# Nanobody design against Glutaredoxin 3

Target, Glutaredoxin 3 from Pentapetalae (possibly a single domain): MAASYARLTAAALVLIALAPTFLQSSVSASSVGKFVDETINSHKIVIFSKTYCPYCKRAKGFFKQLNQVPHVVELDERDDGAKIQDVLINIVGRRTVPQVFVNAQHLGGSDDVAASYESGHLHRLLGIKSEGHDDL

Starting nanobody, numbered sequentially along the chain: QVQLQESGGGLVQAGGSLRLSCAGSGRIPSDMILAWFRQAPGKEREFVSSITWKDGLTVYRDSVKGRFTIARDNAANAVYLQMNSLKPEDTAVYYCAAHYDDGDPAYWGQGTQVTVSS

The two are predicted to dock like this:
């Protein structure tokens, strides 16, 4: 755990090594925050995920049932994954995966996606007709 | 605190089966995810399968889908990996692991060797 985090931090700092070290850390944190914000705002559906997480698989499954292809960020496959989770704490108050955004608004985790699917709310967010139900 | 102990490894011919067991020696928190990882010589440790302790939701590495089955027994404080149709490429040390929903595995067993001969 600690070794992986240290490698990620050191690699990021080396790639930006022409600036003062303390300010580089602040810029790197800003850069990850900018990436997260841009990702949320650039895609209809965003899932921050880990490949080995069954709750992430469940969340993806609901979108698959609706023939939707989410933009997935697999945090365990990225050197900056832990930093992305730190940014998510600041945005949604949680470090857990999955974290799902639809139309740039936080929908929640796996249970929230399931509830939205079951209620028809997810269909309305995506602009998809709910079969046989029209309570809007 | 959770301690994990694997068993059930061994030597088996290709096409054969093995069942790995992972016994927990402490209370497993309900929000924990139990997983199997494996490491072949000269390779990095790789994910095999996981199961949520509370709900029994599962994930499998693509190369083992349909051949391996992960199961949990909450009363026995244990997780199992049934491995069928074994191939030489499944040869590895298999590790039981546990992690919280926010991170990488926090607890690891010592591993059990699985060797699949052609």
């Amino acid at each position: 755990m600690a070794a992986s985090y240290a490698r990620l931090t050191a690699a990021a700092l080396v790639l930006i090594a022409l600036a003062p070290t303390f300010l580089q850390s602040s810029v790197s944190a800003s850069s990850v925050g900018k990436f997260v914000d841009e990702t949320i705002n650039s895609h209809k559906i965003v899932i921050f995920s880990k490949t080995y997480c069954p709750y992430c698989k469940r969340a993806k499954g609901f979108f698959k049932q609706l023939n939707q292809v989410p933009h997935v960020v697999e945090l365990d496959e990225r050197d900056d994954g832990a930093k992305i989770q730190d940014v998510l704490i600041n945005i949604v108050g949680r470090r857990t995966v999955p974290q799902v955004f639809v139309n740039a608004q936080h929908l929640g985790g796996s249970d929230d996606v399931a509830a939205s699917y079951e209620s028809g709310h997810l269909h309305r967010l995506l602009g998809i007709k709910s079969e046989g139900h029209d309570d809007l | 605190q959770v301690q994990l102990q694997e068993s059930g490894g061994g030597l088996v011919q290709a096409g054969g089966s093995l069942r790995l067991s992972c016994a927990g020696s402490g209370r497993i928190p309900s929000d924990m995810i139990l997983a199997w990882f494996r490491q072949a010589p000269g390779k990095e440790r790789e994910f095999v399968s996981s199961i949520t302790w509370k709900d029994g939701l599962t994930v499998y590495r693509d190369s083992v889908k349909g051949r391996f089955t992960i199961a949990r027994d909450n009363a026995a404080n244990a997780v199992y990996l049934q491995m069928n149709s074994l191939k030489p490429e499944d040869t590895a040390v298999y590790y039981c692991a546990a992690h919280y929903d926010d991170g990488d595995p926090a607890y690891w067993g010592q591993g059990t060797q699985v060797t699949v001969s052609s």

All structures and binding effects here are computed predictions that have not been tested experimentally.

## CDR2 around target P54

The first candidate carries S50F. Binder S50 hydrogen-bonds to the backbone of target Y52 and rests against P54. Predicted affinity falls sharply. The complex can no longer be modelled with confidence, so the new contacts are unknown, but phenylalanine lacks the hydroxyl for that bond and may be too large for the space.

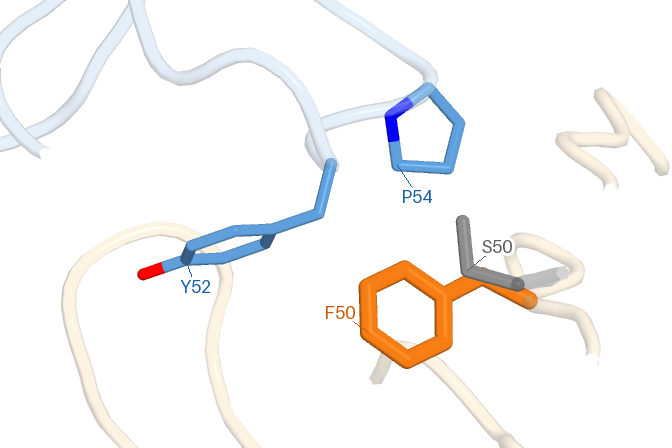
S50F near target Y52 and P54, with the old side chain in gray, the new one in orange and target residues in blue. Throughout, dashed lines are the polar contacts of just the one model drawn; only those that persist from model to model count as bonds in the text.

The next candidate pairs T52Y with A106V. Binder T52 lies against target P54 and Y55, while A106 in CDR3 has no stable target contact. The pair scores far below the starting design and yields no reliable binding arrangement. Crowding by the new tyrosine is plausible, although the two mutations are not tested separately.

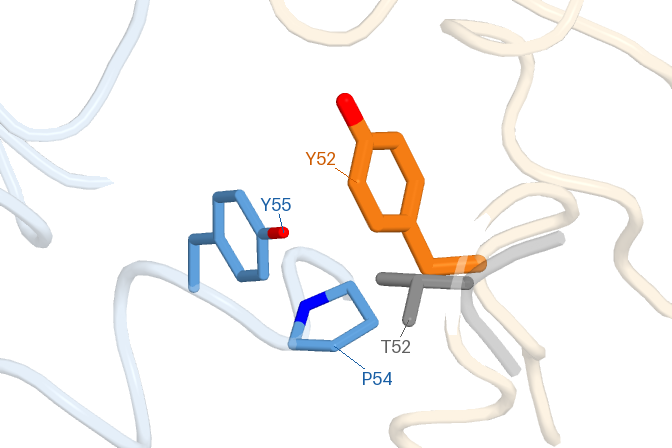
Binder mutation T52Y beside target P54 and Y55.

## CDR3 around target Y52

H99F replaces a binder histidine that sits against target Y52. Predicted affinity rises substantially, and this becomes the best design so far. F99 touches the same tyrosine, while binder D102 loses its packing against target R95. With the partner unchanged, the likely explanation is that a nonpolar side chain suits the tyrosine ring better than polar histidine does.

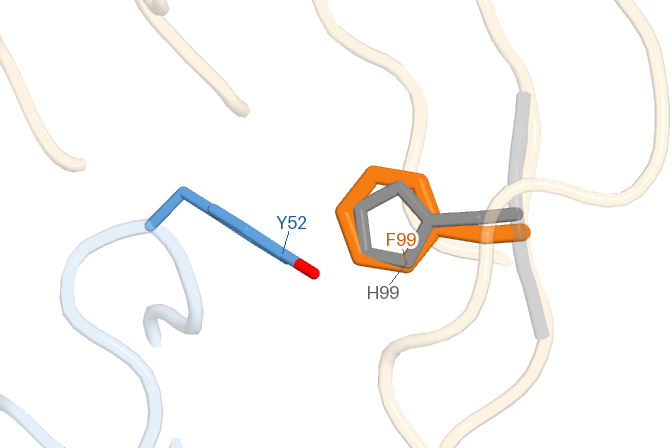
H99F next to target Y52.

On that background, G103K adds a long, charged side chain where the binder backbone hydrogen-bonds to target Y52. Predicted affinity is essentially unchanged, and glycine stays. K103 only grazes target K50 and Y52. Binder D102 shifts a backbone hydrogen bond from target Q85 to R95, D104 trades its salt bridge with target R95 for a hydrogen bond to Y52, and D101 gains contact with target Y55. These gains and losses may cancel.

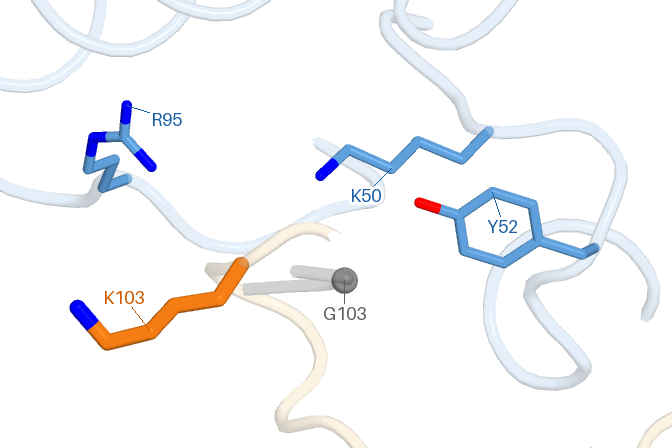
G103K with target K50, Y52 and R95.

## CDR2 and CDR3 along target K50 to K57

D55Y changes a binder aspartate that hydrogen-bonds to target Y55. The modelled interaction gets much weaker than in the best design so far. The new ring lies against target Y55 without that bond, suggesting that packing is a poor substitute for the polar contact here.

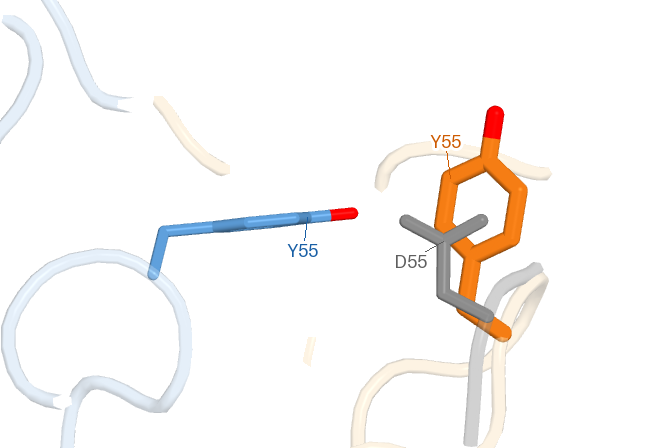
Binder mutation D55Y beside target Y55.

G56E and F99I come together. Binder G56 has no consistent target contact, and F99 leans on target Y52. Predicted affinity increases, so both mutations are carried forward. I99 still meets Y52, showing that this contact does not need an aromatic ring, while E56 finds no steady partner. Isoleucine may fit better, or glutamate may complement the positively charged target site from a distance; the contacts do not settle which.

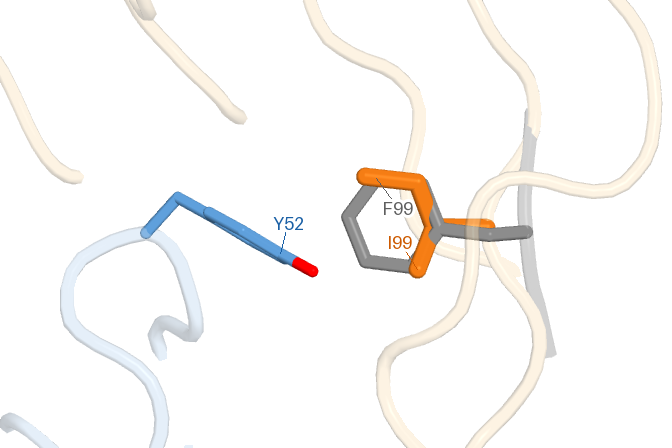
F99I next to target Y52.

Another candidate combines V59Y and I99M. Binder V59 touches target Y52, P54 and K57, and I99 touches Y52. It scores far below the best design so far. Both new residues keep those partners, and Y59 adds packing against target T51 and a hydrogen bond to its backbone. However, binder G103 loses a backbone hydrogen bond to target K50. The bulkier or longer side chains may disturb how the loops sit, despite the added contacts.

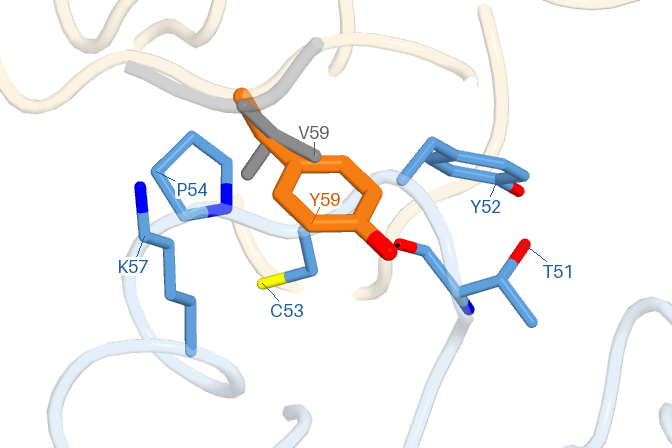
V59Y among target T51, Y52, C53, P54 and K57.

T58E and G103L alter two binder residues that hydrogen-bond through their backbones: T58 to target K57, and G103 to target K50 and Y52. Together they are predicted to impair binding severely. The bonds to K57 and Y52 survive, but the one to K50 disappears. Binder D101 also loses its backbone pairing with target V97, and D102 its salt bridge with target R95. The losses cluster in CDR3, hinting that leucine displaces this loop, though E58 may contribute.

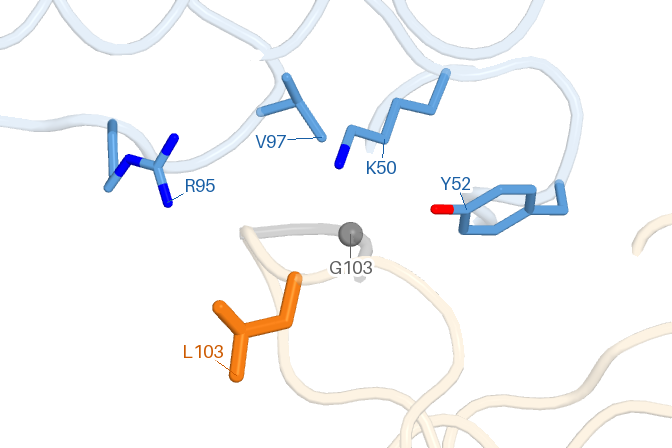
G103L with target K50, Y52, R95 and V97.

## CDR3 at target K50 and R95

I99F with G103R returns phenylalanine to the position where isoleucine meets target Y52, and replaces the glycine bonded to target K50 and Y52. Predicted affinity decreases. F99 keeps the Y52 contact, but R103 merely brushes K50. Binder D102 loses its backbone bonds to target K50 and Q85 and its salt bridge with R95. New packing against target Y55, R58 and T96 apparently fails to make up for these polar contacts.

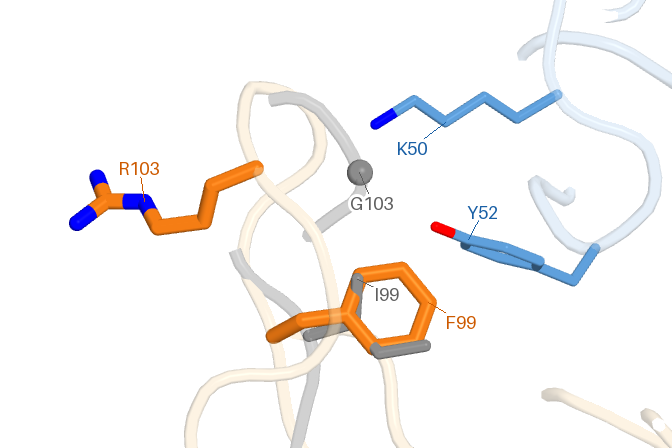
G103R and I99F near target K50 and Y52, with the old binder laid onto the new pose.

D104Y removes a binder carboxylate that forms salt bridges with target K50 and R95. This candidate scores below the best design so far. The tyrosine makes only glancing contact with target A82 and R95. The bridge from binder D102 to R95 and the bond from G103 to K50 also go, although binder L57 gains contact with target R58. A negative charge seems better suited to the two basic partners.

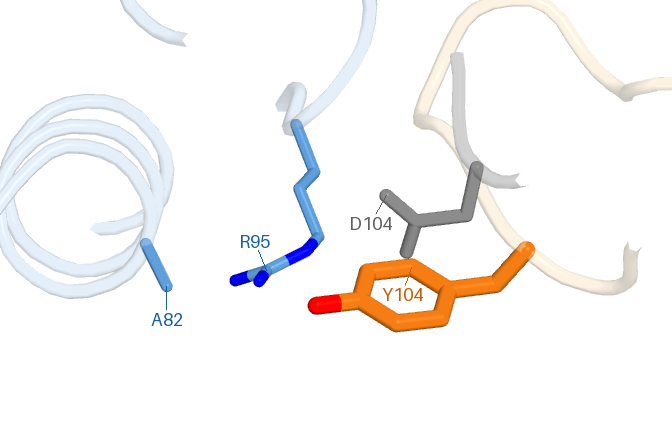
D104Y near target A82 and R95, with the old binder superimposed on the new pose.

## CDR2 at the target helix, CDR3 at the adjoining loops

L57Y and T58A change neighboring binder residues: L57 rests on target Y55, and the T58 backbone hydrogen-bonds to target K57. Predicted affinity falls steeply. Y57 lies against target P54, K57 and R58 instead, while binder I33 picks up Y55. A58 hardly reaches K57. Since alanine could make the same backbone bond, its loss suggests that this stretch of CDR2 has shifted.

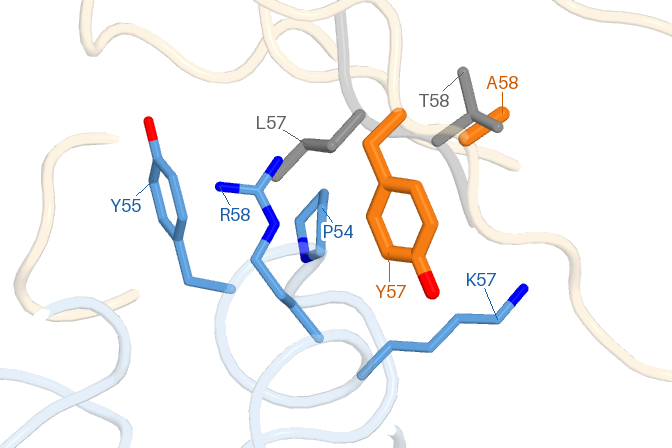
L57Y and T58A with target P54, Y55, K57 and R58.

T52S is paired with P105I. Binder T52 contacts target P54 and Y55, whereas P105 just skims target Y52. The modelled interaction gets stronger, and both mutations join the best design so far. S52 retains both partners, and I105 has no lasting target contact. Binder I33 gains contact with target C53, and D55 now both hydrogen-bonds to and packs against target Y55, although G103 loses its bond to target K50. Dropping a methyl group may let CDR2 settle closer, or removing proline may relax CDR3.

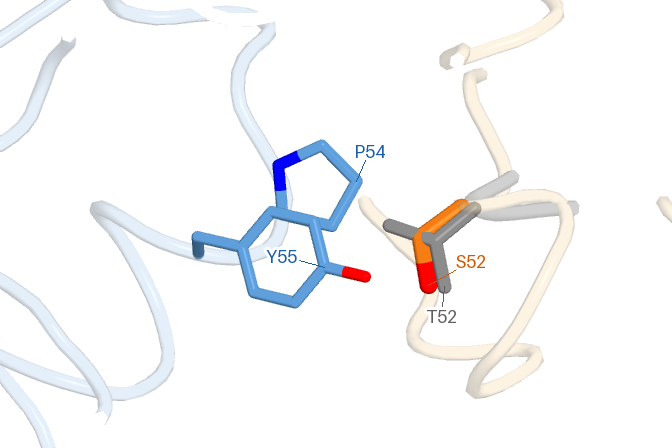
T52S beside target P54 and Y55.

S52T and G103R act on the serine lying against target P54 and Y55 and the glycine bonded to target Y52. Predicted affinity decreases markedly. T52 keeps the serine's partners, but R103 loses the backbone bond and only grazes target R95. Packing by binder S50, D55 and D101 is lost, although D101 gains a hydrogen bond to the backbone of target V97. Arginine may be unwelcome near a basic patch, and the restored methyl group may add to the cost.

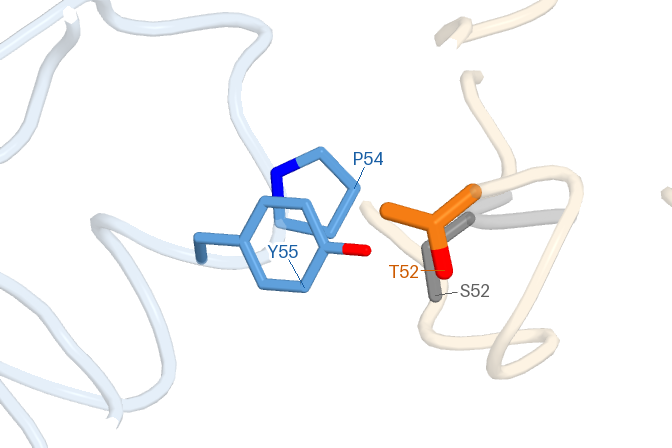
S52T beside target P54 and Y55.

S52M with D104G lengthens the same serine beside target P54 and Y55 and removes the aspartate bridging target K50 and R95. The combination is predicted to impair binding. M52 keeps both helix contacts, while G104 scarcely touches K50. Binder G103 regains its bond to K50, and S50 loses contact with P54. The missing salt bridges are a likely cause, consistent with D104Y, but methionine's effect is not isolated.

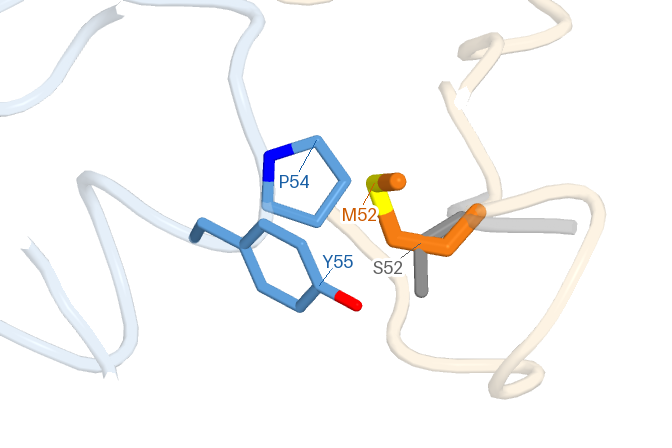
S52M beside target P54 and Y55.

## Side chain and backbone of target Y52

I99N and G103F change two binder contacts with target Y52: the isoleucine's packing and the glycine's backbone hydrogen bond. The modelled interaction gets far weaker. Neither new residue holds a steady target contact, and binder I33, S50 and D101 lose packing against target C53, P54 and T96, respectively, though L57 gains P54. A polar residue at 99, a bulky one at 103, or both probably loosen the hold on Y52.

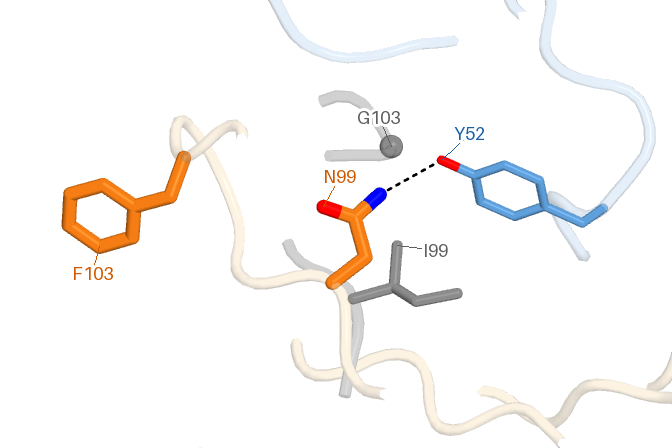
G103F and I99N near target Y52, with the old binder laid onto the new pose.

S50A accompanies I99E. Binder S50 bonds to the backbone of target Y52 and touches P54, while I99 lies against Y52. This candidate scores far below the best design so far. A50 keeps P54 but cannot make the hydrogen bond, and E99 only brushes target K50 and Y52. Among other shifts, binder F37 reaches Y52, while D101 loses target T96 and V97. Both the missing hydroxyl and a charge at a nonpolar contact could be costly.

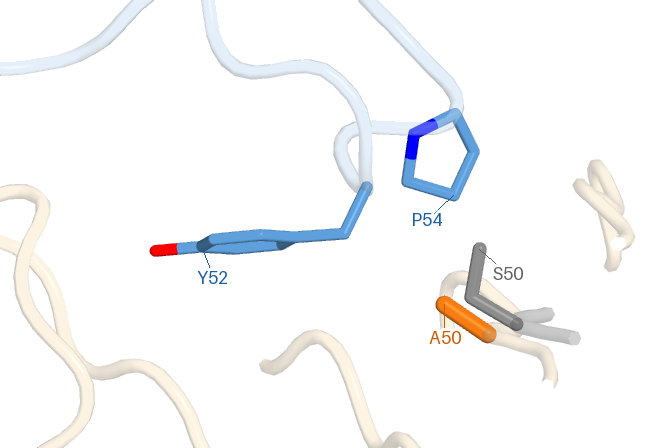
S50A near target Y52 and P54.

## The whole interface

The best design overall carries T52S, G56E, H99I (by way of F99) and P105I. Its predicted affinity is far above that of the starting nanobody, and its interface is modelled with confidence.

Final sequence: QVQLQESGGGLVQAGGSLRLSCAGSGRIPSDMILAWFRQAPGKEREFVSSISWKDELTVYRDSVKGRFTIARDNAANAVYLQMNSLKPEDTAVYYCAAIYDDGDIAYWGQGTQVTVSS

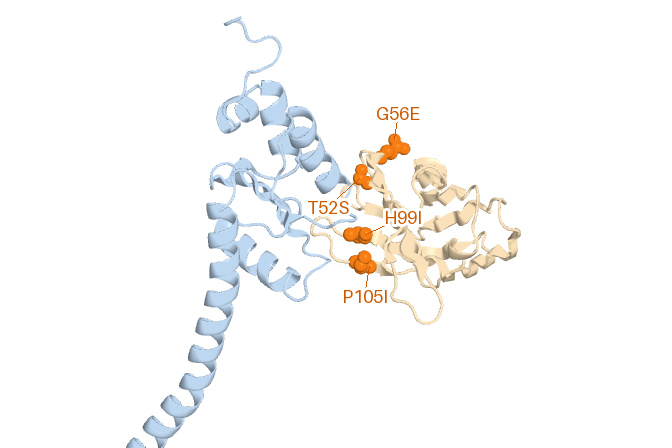
The final complex, with the target in pale blue, the binder in pale orange and side chains that differ from the start as orange spheres.

Around target Y52, the predictions favor nonpolar packing supported by hydrogen bonds. Binder F47 and I99 provide the packing, and the S50 hydroxyl and G103 backbone provide the bonds. Position 99 gives the clearest lesson: phenylalanine alone scores far above histidine, and isoleucine is retained, whereas pairs containing asparagine, glutamate or even nonpolar methionine score poorly.

Along the target helix at P54 to R58, the predictions favor small or aliphatic binder residues, namely I33, S52, L57 and V59, with D55 hydrogen-bonding to target Y55 and the T58 backbone to target K57. Aromatic substitutions are best avoided here, since every candidate placing one in CDR2 has much lower predicted affinity, though several carry a second mutation.

Facing target K50 and R95, the predictions favor acidic side chains at binder 102 and 104, beside the backbone pairing of D101 with target V97. Both candidates that remove the charge at 104 score lower. Glycine is the safest choice at 103: lysine alone is tolerated in an earlier design, but every pair containing leucine, arginine or phenylalanine there is predicted to impair binding.